Side-chain edits in a minibinder designed against MraZ

The starting design is an 84-residue minibinder that sets its helix and two strands against the transcriptional regulator MraZ from Croceitalea.

Target sequence: MDLFGQHYCKADAKGRVTLPTALKNQLMSVLNDDFILKRAIFQRCLELYPKSTFQKALAEVKRERRISREYDLFYRKYMAGVKPDVRVDADTGRFQIPKDLLEFAGITKEVSLHCGDGCIEIWDKQQYEEVLKEGDAVYPDVAESIFNKPNTEPKKVGEDE

Starting sequence: DNSPSFEVLSQEVSKSKDGKAKILKLKAKYKSKKSGEEIIGEGTAFLGKGFALFTPRFDKKNVDDEVKRRFLILLMMKFAAINQ

Here is the predicted structure of the unmutated complex.
Amino acid sequence: MDLFGQHYCKADAKGRVTLPTALKNQLMSVLNDDFILKRAIFQRCLELYPKSTFQKALAEVKRERRISREYDLFYRKYMAGVKPDVRVDADTGRFQIPKDLLEFAGITKEVSLHCGDGCIEIWDKQQYEEVLKEGDAVYPDVAESIFNKPNTEPKKVGEDE
Amino acid sequence: DNSPSFEVLSQEVSKSKDGKAKILKLKAKYKSKKSGEEIIGEGTAFLGKGFALFTPRFDKKNVDDEVKRRFLILLMMKFAAINQ
């Protein structure tokens, strides 16, 4: 399932958010599933997955299992704070973000929603804007590293097209 | 574990010019079960104040999506290890 677009909403004092109609419509085929809400490993945002999509992603992580402290640490970080039974209301697109996840992501009121690889990233809007500014400062170095090497095709995820 | 996976060839950790972002450069080799062909993956991971970027790339044009995903997981795993 391919998700696209940048969207905005608000979180209330209890952490309830409503998916914008355009994004809800893109998720229509999976709204009857439970959802997984988790921390991103490397970013201060949340990731919202349809449960079936998360199960596939988790299976791929488990396929790389090996006896190593690196894998054990990665897996613990990958699964840290996972909320497995999140219900997104099929009619309204409303769901609840628990307090510990709100605090992790620094979400106060304004929320920015972005489409990731099979998930929705949930950001505090102001923090996301700061991330974009930081990325603009770093991106020329990254692009030079990628595009000045022969026989290289940038991946769509984390890439410009 | 007897599953085919990438063999790490090199791993370099550095910082950006301003010292604020950690950078991992990883090079690894995979032998394709389908063709026996060796595929070299190279990846850069950046971790700034509030974001991370992963830029995997390969020395072959027609790399299976499964192989690309396996390399990305390896890159994330190595990057997590340096950013405890």
């Amino acid at each position: 399932m391919d998700l696209f677009g940048q969207h905005y909403c608000k979180a209330d004092a209890k952490g309830r958010v409503t998916l914008p109609t355009a994004l809800k419509n893109q998720l229509m085929s999976v709204l009857n599933d439970d959802f997984i809400l988790k921390r991103a490993i490397f970013q201060r945002c949340l990731e919202l997955y349809p449960k079936s999509t998360f199960q596939k992603a988790l299976a791929e992580v488990k396929r790389e299992r090996r006896i190593s402290r690196e894998y054990d640490l990665f897996y613990r970080k990958y699964m840290a704070g996972v909320k497995p039974d999140v219900r997104v209301d099929a009619d309204t697109g409303r769901f609840q973000i628990p307090k510990d996840l709100l605090e992790f992501a620094g979400i106060t009121k304004e929320v920015s929603l972005h489409c990731g690889d099979g998930c929705i990233e949930i950001w505090d809007k102001q923090q996301y804007e700061e991330v974009l500014k930081e990325g603009d400062a770093v991106y020329p170095d990254v692009a030079e590293s990628i595009f000045n090497k022969p026989n290289t095709e940038p991946k769509k995820v984390g890439e410009d097209e | 574990d007897n599953s085919p996976s990438f063999e790490v060839l090199s791993q370099e950790v550095s910082k950006s010019k301003d010292g604020k972002a950690k950078i991992l450069k990883l090079k690894a080799k995979y032998k394709s079960k389908k063709s026996g062909e060796e595929i070299i993956g190279e990846g850069t991971a950046f971790l700034g104040k509030g974001f991370a970027l992963f830029t995997p790339r390969f020395d072959k044009k027609n790399v299976d999506d499964e192989v690309k995903r396996r390399f990305l997981i390896l890159l994330m795993m190595k990057f997590a290890a340096i950013n405890q």

Binder L47, A52, F54, M76, F79 and A80 surround the target's loop residue F42. The binder helix also packs along the target from E60 to F74, with R69, R70 and K78 forming salt bridges to target E60, E64 and E70, respectively. Binder F46 and F51 rest on the target helix carrying V131, E134 and V138.

All structures and outcomes are computed, and no statement about binding has been tested by experiment. Each trial edits the parent sequence, meaning the best design so far, and is compared with it.

1. The edits are F to M at position 51, T to Y at position 55 and M to R at position 77. Calculations indicate that they disfavor complex formation. The pose shifts, and binder M51 touches target V131 and L132, giving up the ring's contacts with E134, G135 and V138. Binder Y55 still packs on target I146. Binder R77 gains a salt bridge to target E70 but lies near the like charge of R66. Lost packing and repulsion are both plausible causes, and the parent sequence stays.

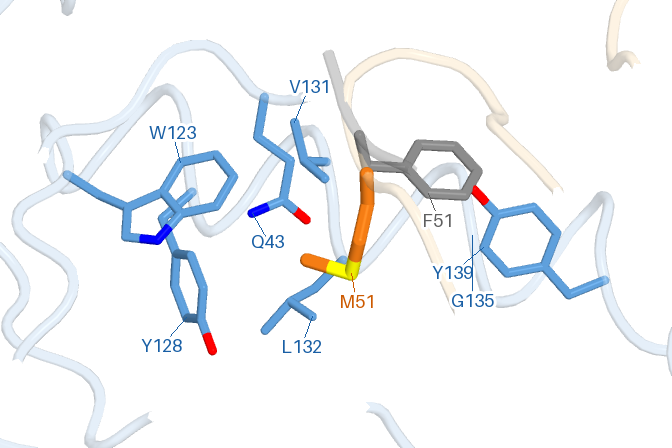
F to M at position 51 near target V131, L132 and G135, with the old side chain gray, the new one orange and target residues blue. These views use one predicted model apiece and draw its polar contacts as dashes; a bond that most other predictions lack is treated as absent in the text.

2. With F to Y at position 51 and P to D at position 56, the design is predicted to perform on a par with the parent sequence. Binder Y51 keeps the packing on target V131, E134 and V138, suggesting that either aromatic ring suits this surface. Binder D56, replacing a proline that made little contact, forms a salt bridge with target K155 but approaches the negative E161. Neither edit is kept.

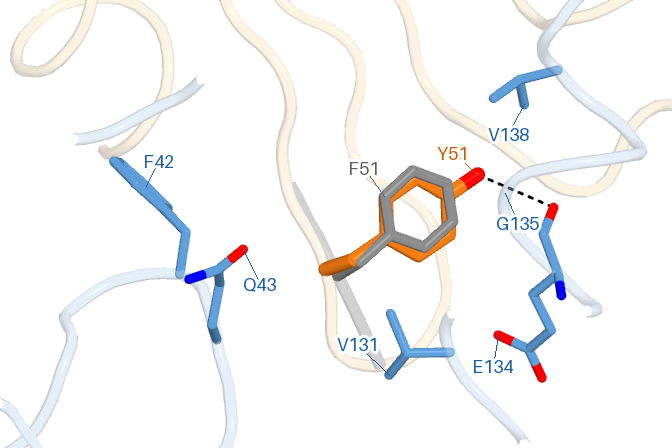
F to Y at position 51, with target V131, E134 and V138.

3. After R to Q at position 57 and R to K at position 70, predicted affinity holds. Binder residue 57 only grazes the target's tail in either form. Binder K70 preserves the packing and salt bridge with target E64, so either basic side chain appears to serve. The parent sequence is unchanged.

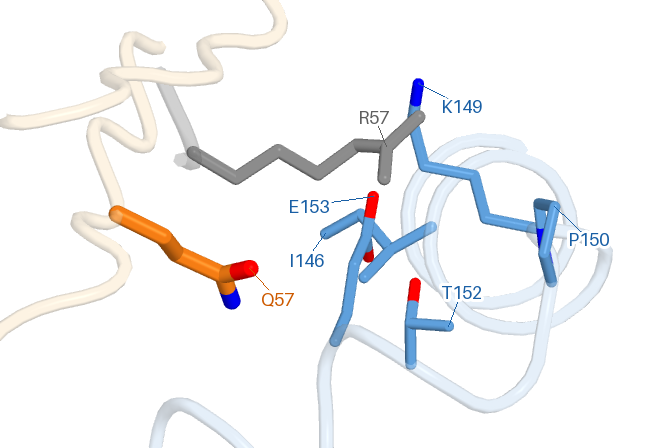
R to Q at position 57, with target K149, P150, T152 and E153.

4. For R to Y at position 69 with M to L at position 77, predicted affinity goes down. Binder Y69 packs on target E60 but cannot form arginine's salt bridge. The shorter, branched L77 keeps target E70 and F74 but loses Y71, and the pose moves. Either loss could contribute, and both edits are dropped.

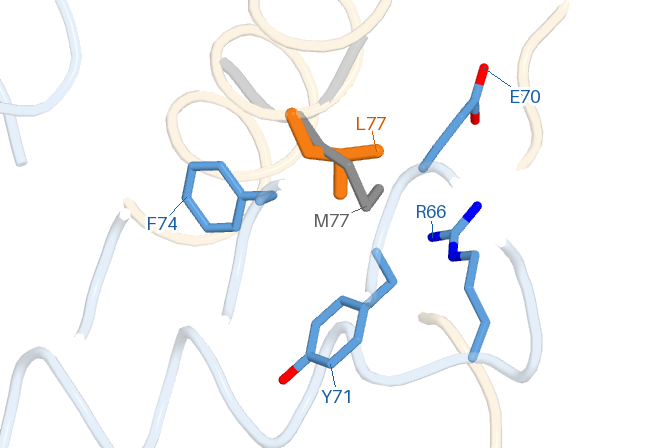
M to L at position 77, with target E70, Y71 and F74.

5. G to A at position 50, F to Y at position 58 and D to N at position 59 give a modelled interface likely equal to that of the parent sequence. Binder A50 retains the backbone hydrogen bond to target E134 and adds packing on V131, without evident benefit. Binder Y58 and N59 make no steady contact. None is carried forward.

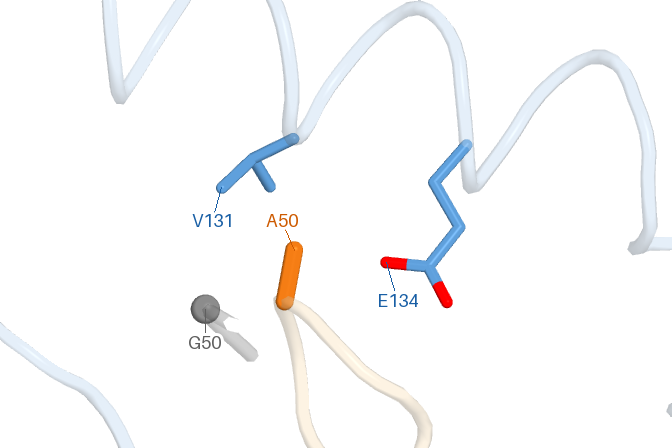
G to A at position 50, with target V131 and E134.

6. The edits are D to Y at position 1, K to S at position 61 and K to N at position 78. The calculations indicate that they hinder complex formation. Binder positions 1 and 61 have little or no contact before or after. The short, neutral N78 loses lysine's salt bridge to target E70, and binder M77 also stops packing on that glutamate. This loosening is the likeliest cause, though it is not isolated. The parent sequence stands.

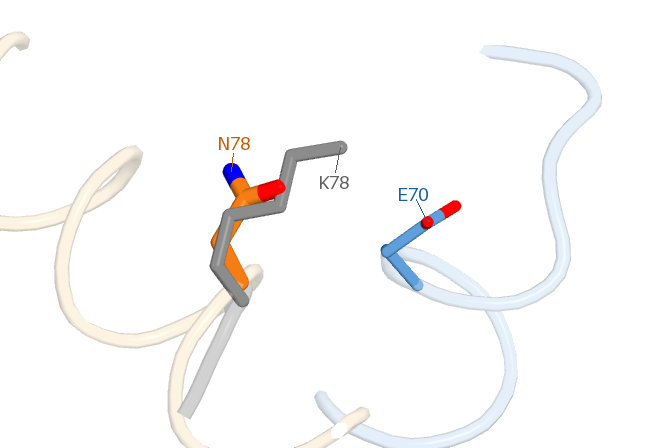
K to N at position 78, with target E70.

7. The form with R to H at position 57 is expected to match the parent sequence. Binder H57 loses arginine's glancing contacts with the target's tail, which apparently contribute little. The edit is not retained.

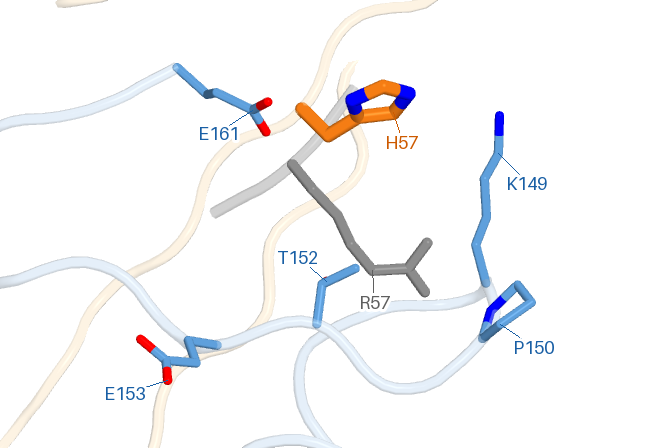
R to H at position 57, with target K149, P150, T152 and E153.

8. As a result of F to V at position 54 and K to N at position 78, predicted affinity decreases sharply. Binder V54 still touches target F42 but offers less surface, and binder A80 leaves F42 as the pose shifts. Binder N78 again loses the salt bridge to target E70. The drop exceeds that in trial 6, suggesting that the ring at position 54 also matters. Both edits are discarded.

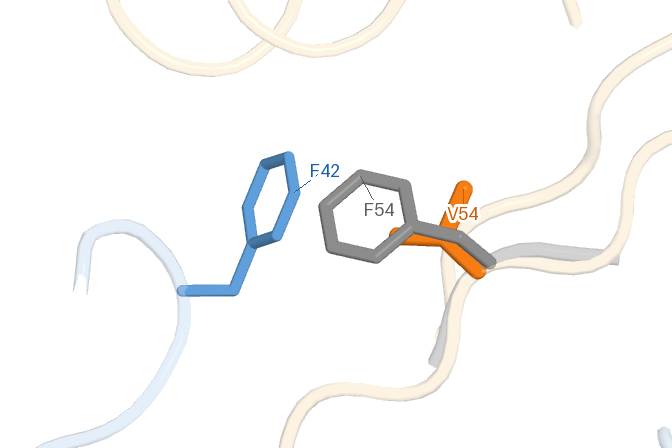
F to V at position 54, with target F42.

9. With R to K at position 57, K to P at position 61 and R to L at position 69, predicted affinity stays about the same. Binder K57 and P61 lose only marginal contacts. Binder L69 packs on target E60 without a salt bridge, while in the shifted pose binder R70 switches its bridge from E64 to E60. Binder R69 thus seems replaceable, which points tentatively to position 77 in trial 4. The parent sequence remains.

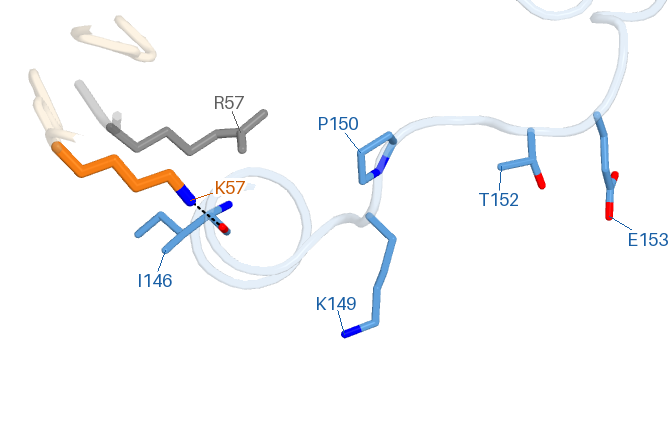
R to K at position 57, with target K149, P150, T152 and E153.

10. L to N at position 47 and R to N at position 57 yield a predicted interface probably as good as that of the parent sequence. The polar N47 gives up leucine's packing on target F42, and binder N57 has no stable contact. The other binder residues around F42 may be sufficient. Neither edit is adopted.

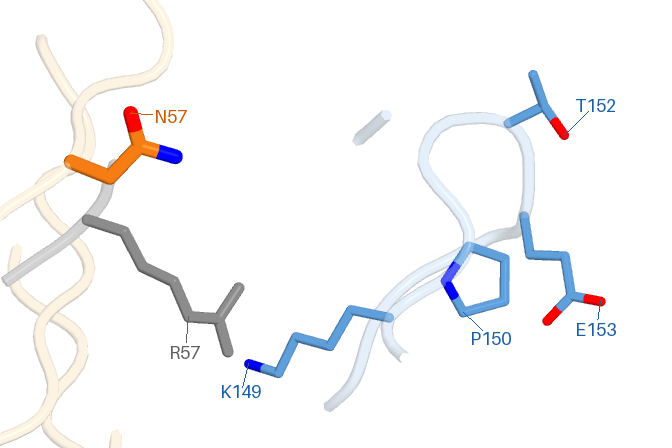
R to N at position 57, with target K149, P150, T152 and E153.

11. The edits are E to P at position 42, A to R at position 52 and M to L at position 76. The calculations indicate that they strongly disfavor complex formation. No reliable pose emerges, so explanations are conjectural. Proline may disrupt the binder strand, arginine may crowd the place where binder A52 meets target F42 and Q43, and leucine may not reproduce methionine's fit against target F42 and F74. All are rejected.

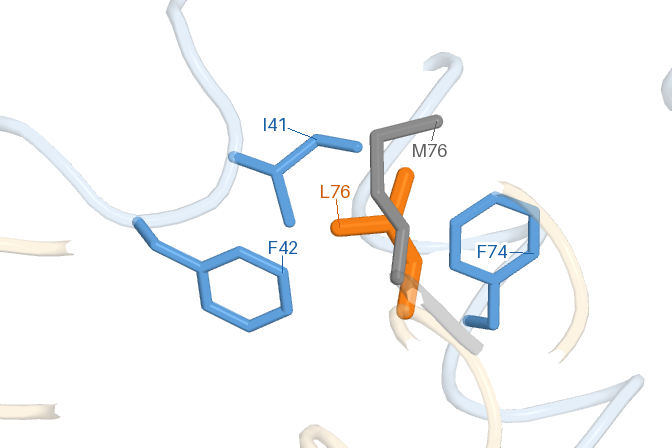
M to L at position 76, with target I41, F42 and F74.

12. With G to F at position 48 and A to F at position 80, the design is predicted to outperform the parent sequence. Binder A80 packs only on target F42, whereas F80 also reaches I41, L73, F74 and K77. Binder F48 packs on target E134 and V138, where glycine makes scant contact. The pose shifts, and the backbone of binder K49 and G50 loses its hydrogen bonds to target E134. Added nonpolar burial probably outweighs this, though neither ring can be credited alone. This variant becomes the parent sequence.

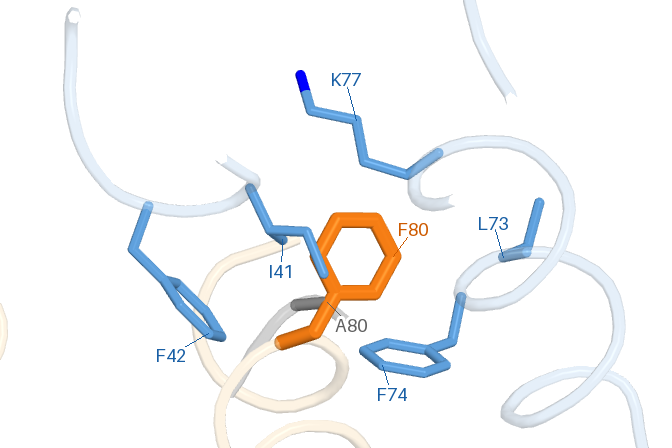
A to F at position 80, with target I41, F42, L73, F74 and K77.

13. After L to E at position 53 and F to L at position 80, predicted affinity is essentially unchanged. Binder residue 53 lacks steady contact in both forms. Binder L80 touches the same target residues as F80, suggesting that this pocket accepts hydrophobic bulk with or without a ring. The parent sequence keeps L53 and F80.

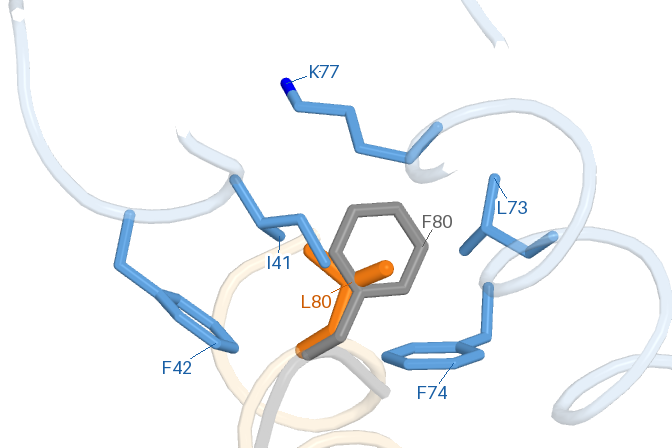
F to L at position 80, with target I41, F42, L73, F74 and K77.

14. For G to Q at position 50, predicted affinity goes up. In the parent sequence, glycine only brushes target F42, Q43 and W123. Binder Q50 packs on target Q43, R44 and V131, hydrogen bonds to the R44 backbone, and uses its own backbone to bond with Q43 and E134. This single edit accounts for the gain, probably because a long polar side chain links the target's loop and helix. It enters the parent sequence.

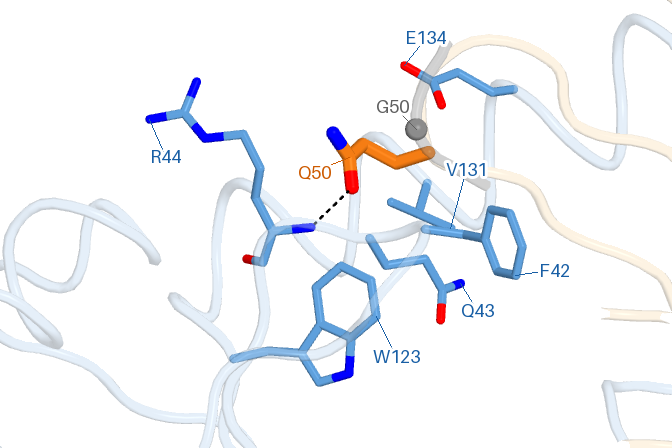
G to Q at position 50, with target Q43, R44, V131 and E134.

15. D to K at position 18, L to M at position 47 and D to N at position 59 give a modelled interface likely better than that of the parent sequence. Binder D18 lies near the like charge of target D141, whereas K18 packs on D141 and bonds to it through its backbone. Binder S16 also gains a hydrogen bond there. Binder M47 preserves packing on target F42, and N59 remains out of contact. Relieved repulsion is a plausible, unisolated explanation. All three edits are kept.

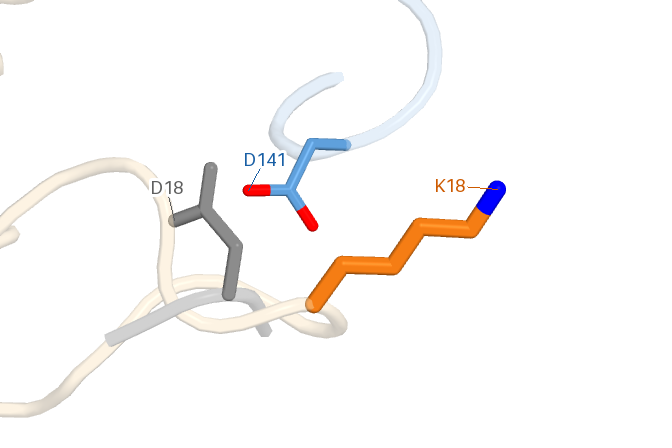
D to K at position 18, with target D141.

The best design overall combines the edits of trials 12, 14 and 15. Its interface is predicted with confidence and is computed to be far better than that of the starting design.

Final sequence: DNSPSFEVLSQEVSKSKKGKAKILKLKAKYKSKKSGEEIIGEGTAFMFKQFALFTPRFNKKNVDDEVKRRFLILLMMKFFAINQ

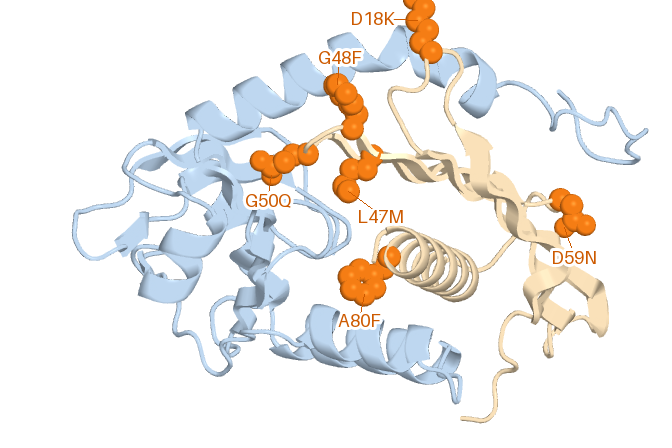
The final complex, with the target pale blue, the binder pale orange and side chains that differ from the start as orange spheres.

Against this target, the predictions favor hydrophobic enclosure of target F42 and F74, with phenylalanine at binder position 54, methionine at 76 and 77, and phenylalanine or leucine at 80. They favor aromatic rings at binder positions 48 and 51 against target E134 and V138, and glutamine at 50 to reach target Q43 and R44. Acidic patches appear to suit basic binder residues: lysine at 78 for target E70, arginine or lysine at 70 for E64, and lysine at 18 near D141. Binder positions 47 and 57 are tolerant. On the evidence of combined edits, the predictions argue against shrinking residue 54, neutralizing 78, replacing either interface methionine at 76 or 77, placing arginine at 52 or proline at 42, and leaving an acidic side chain beside target D141.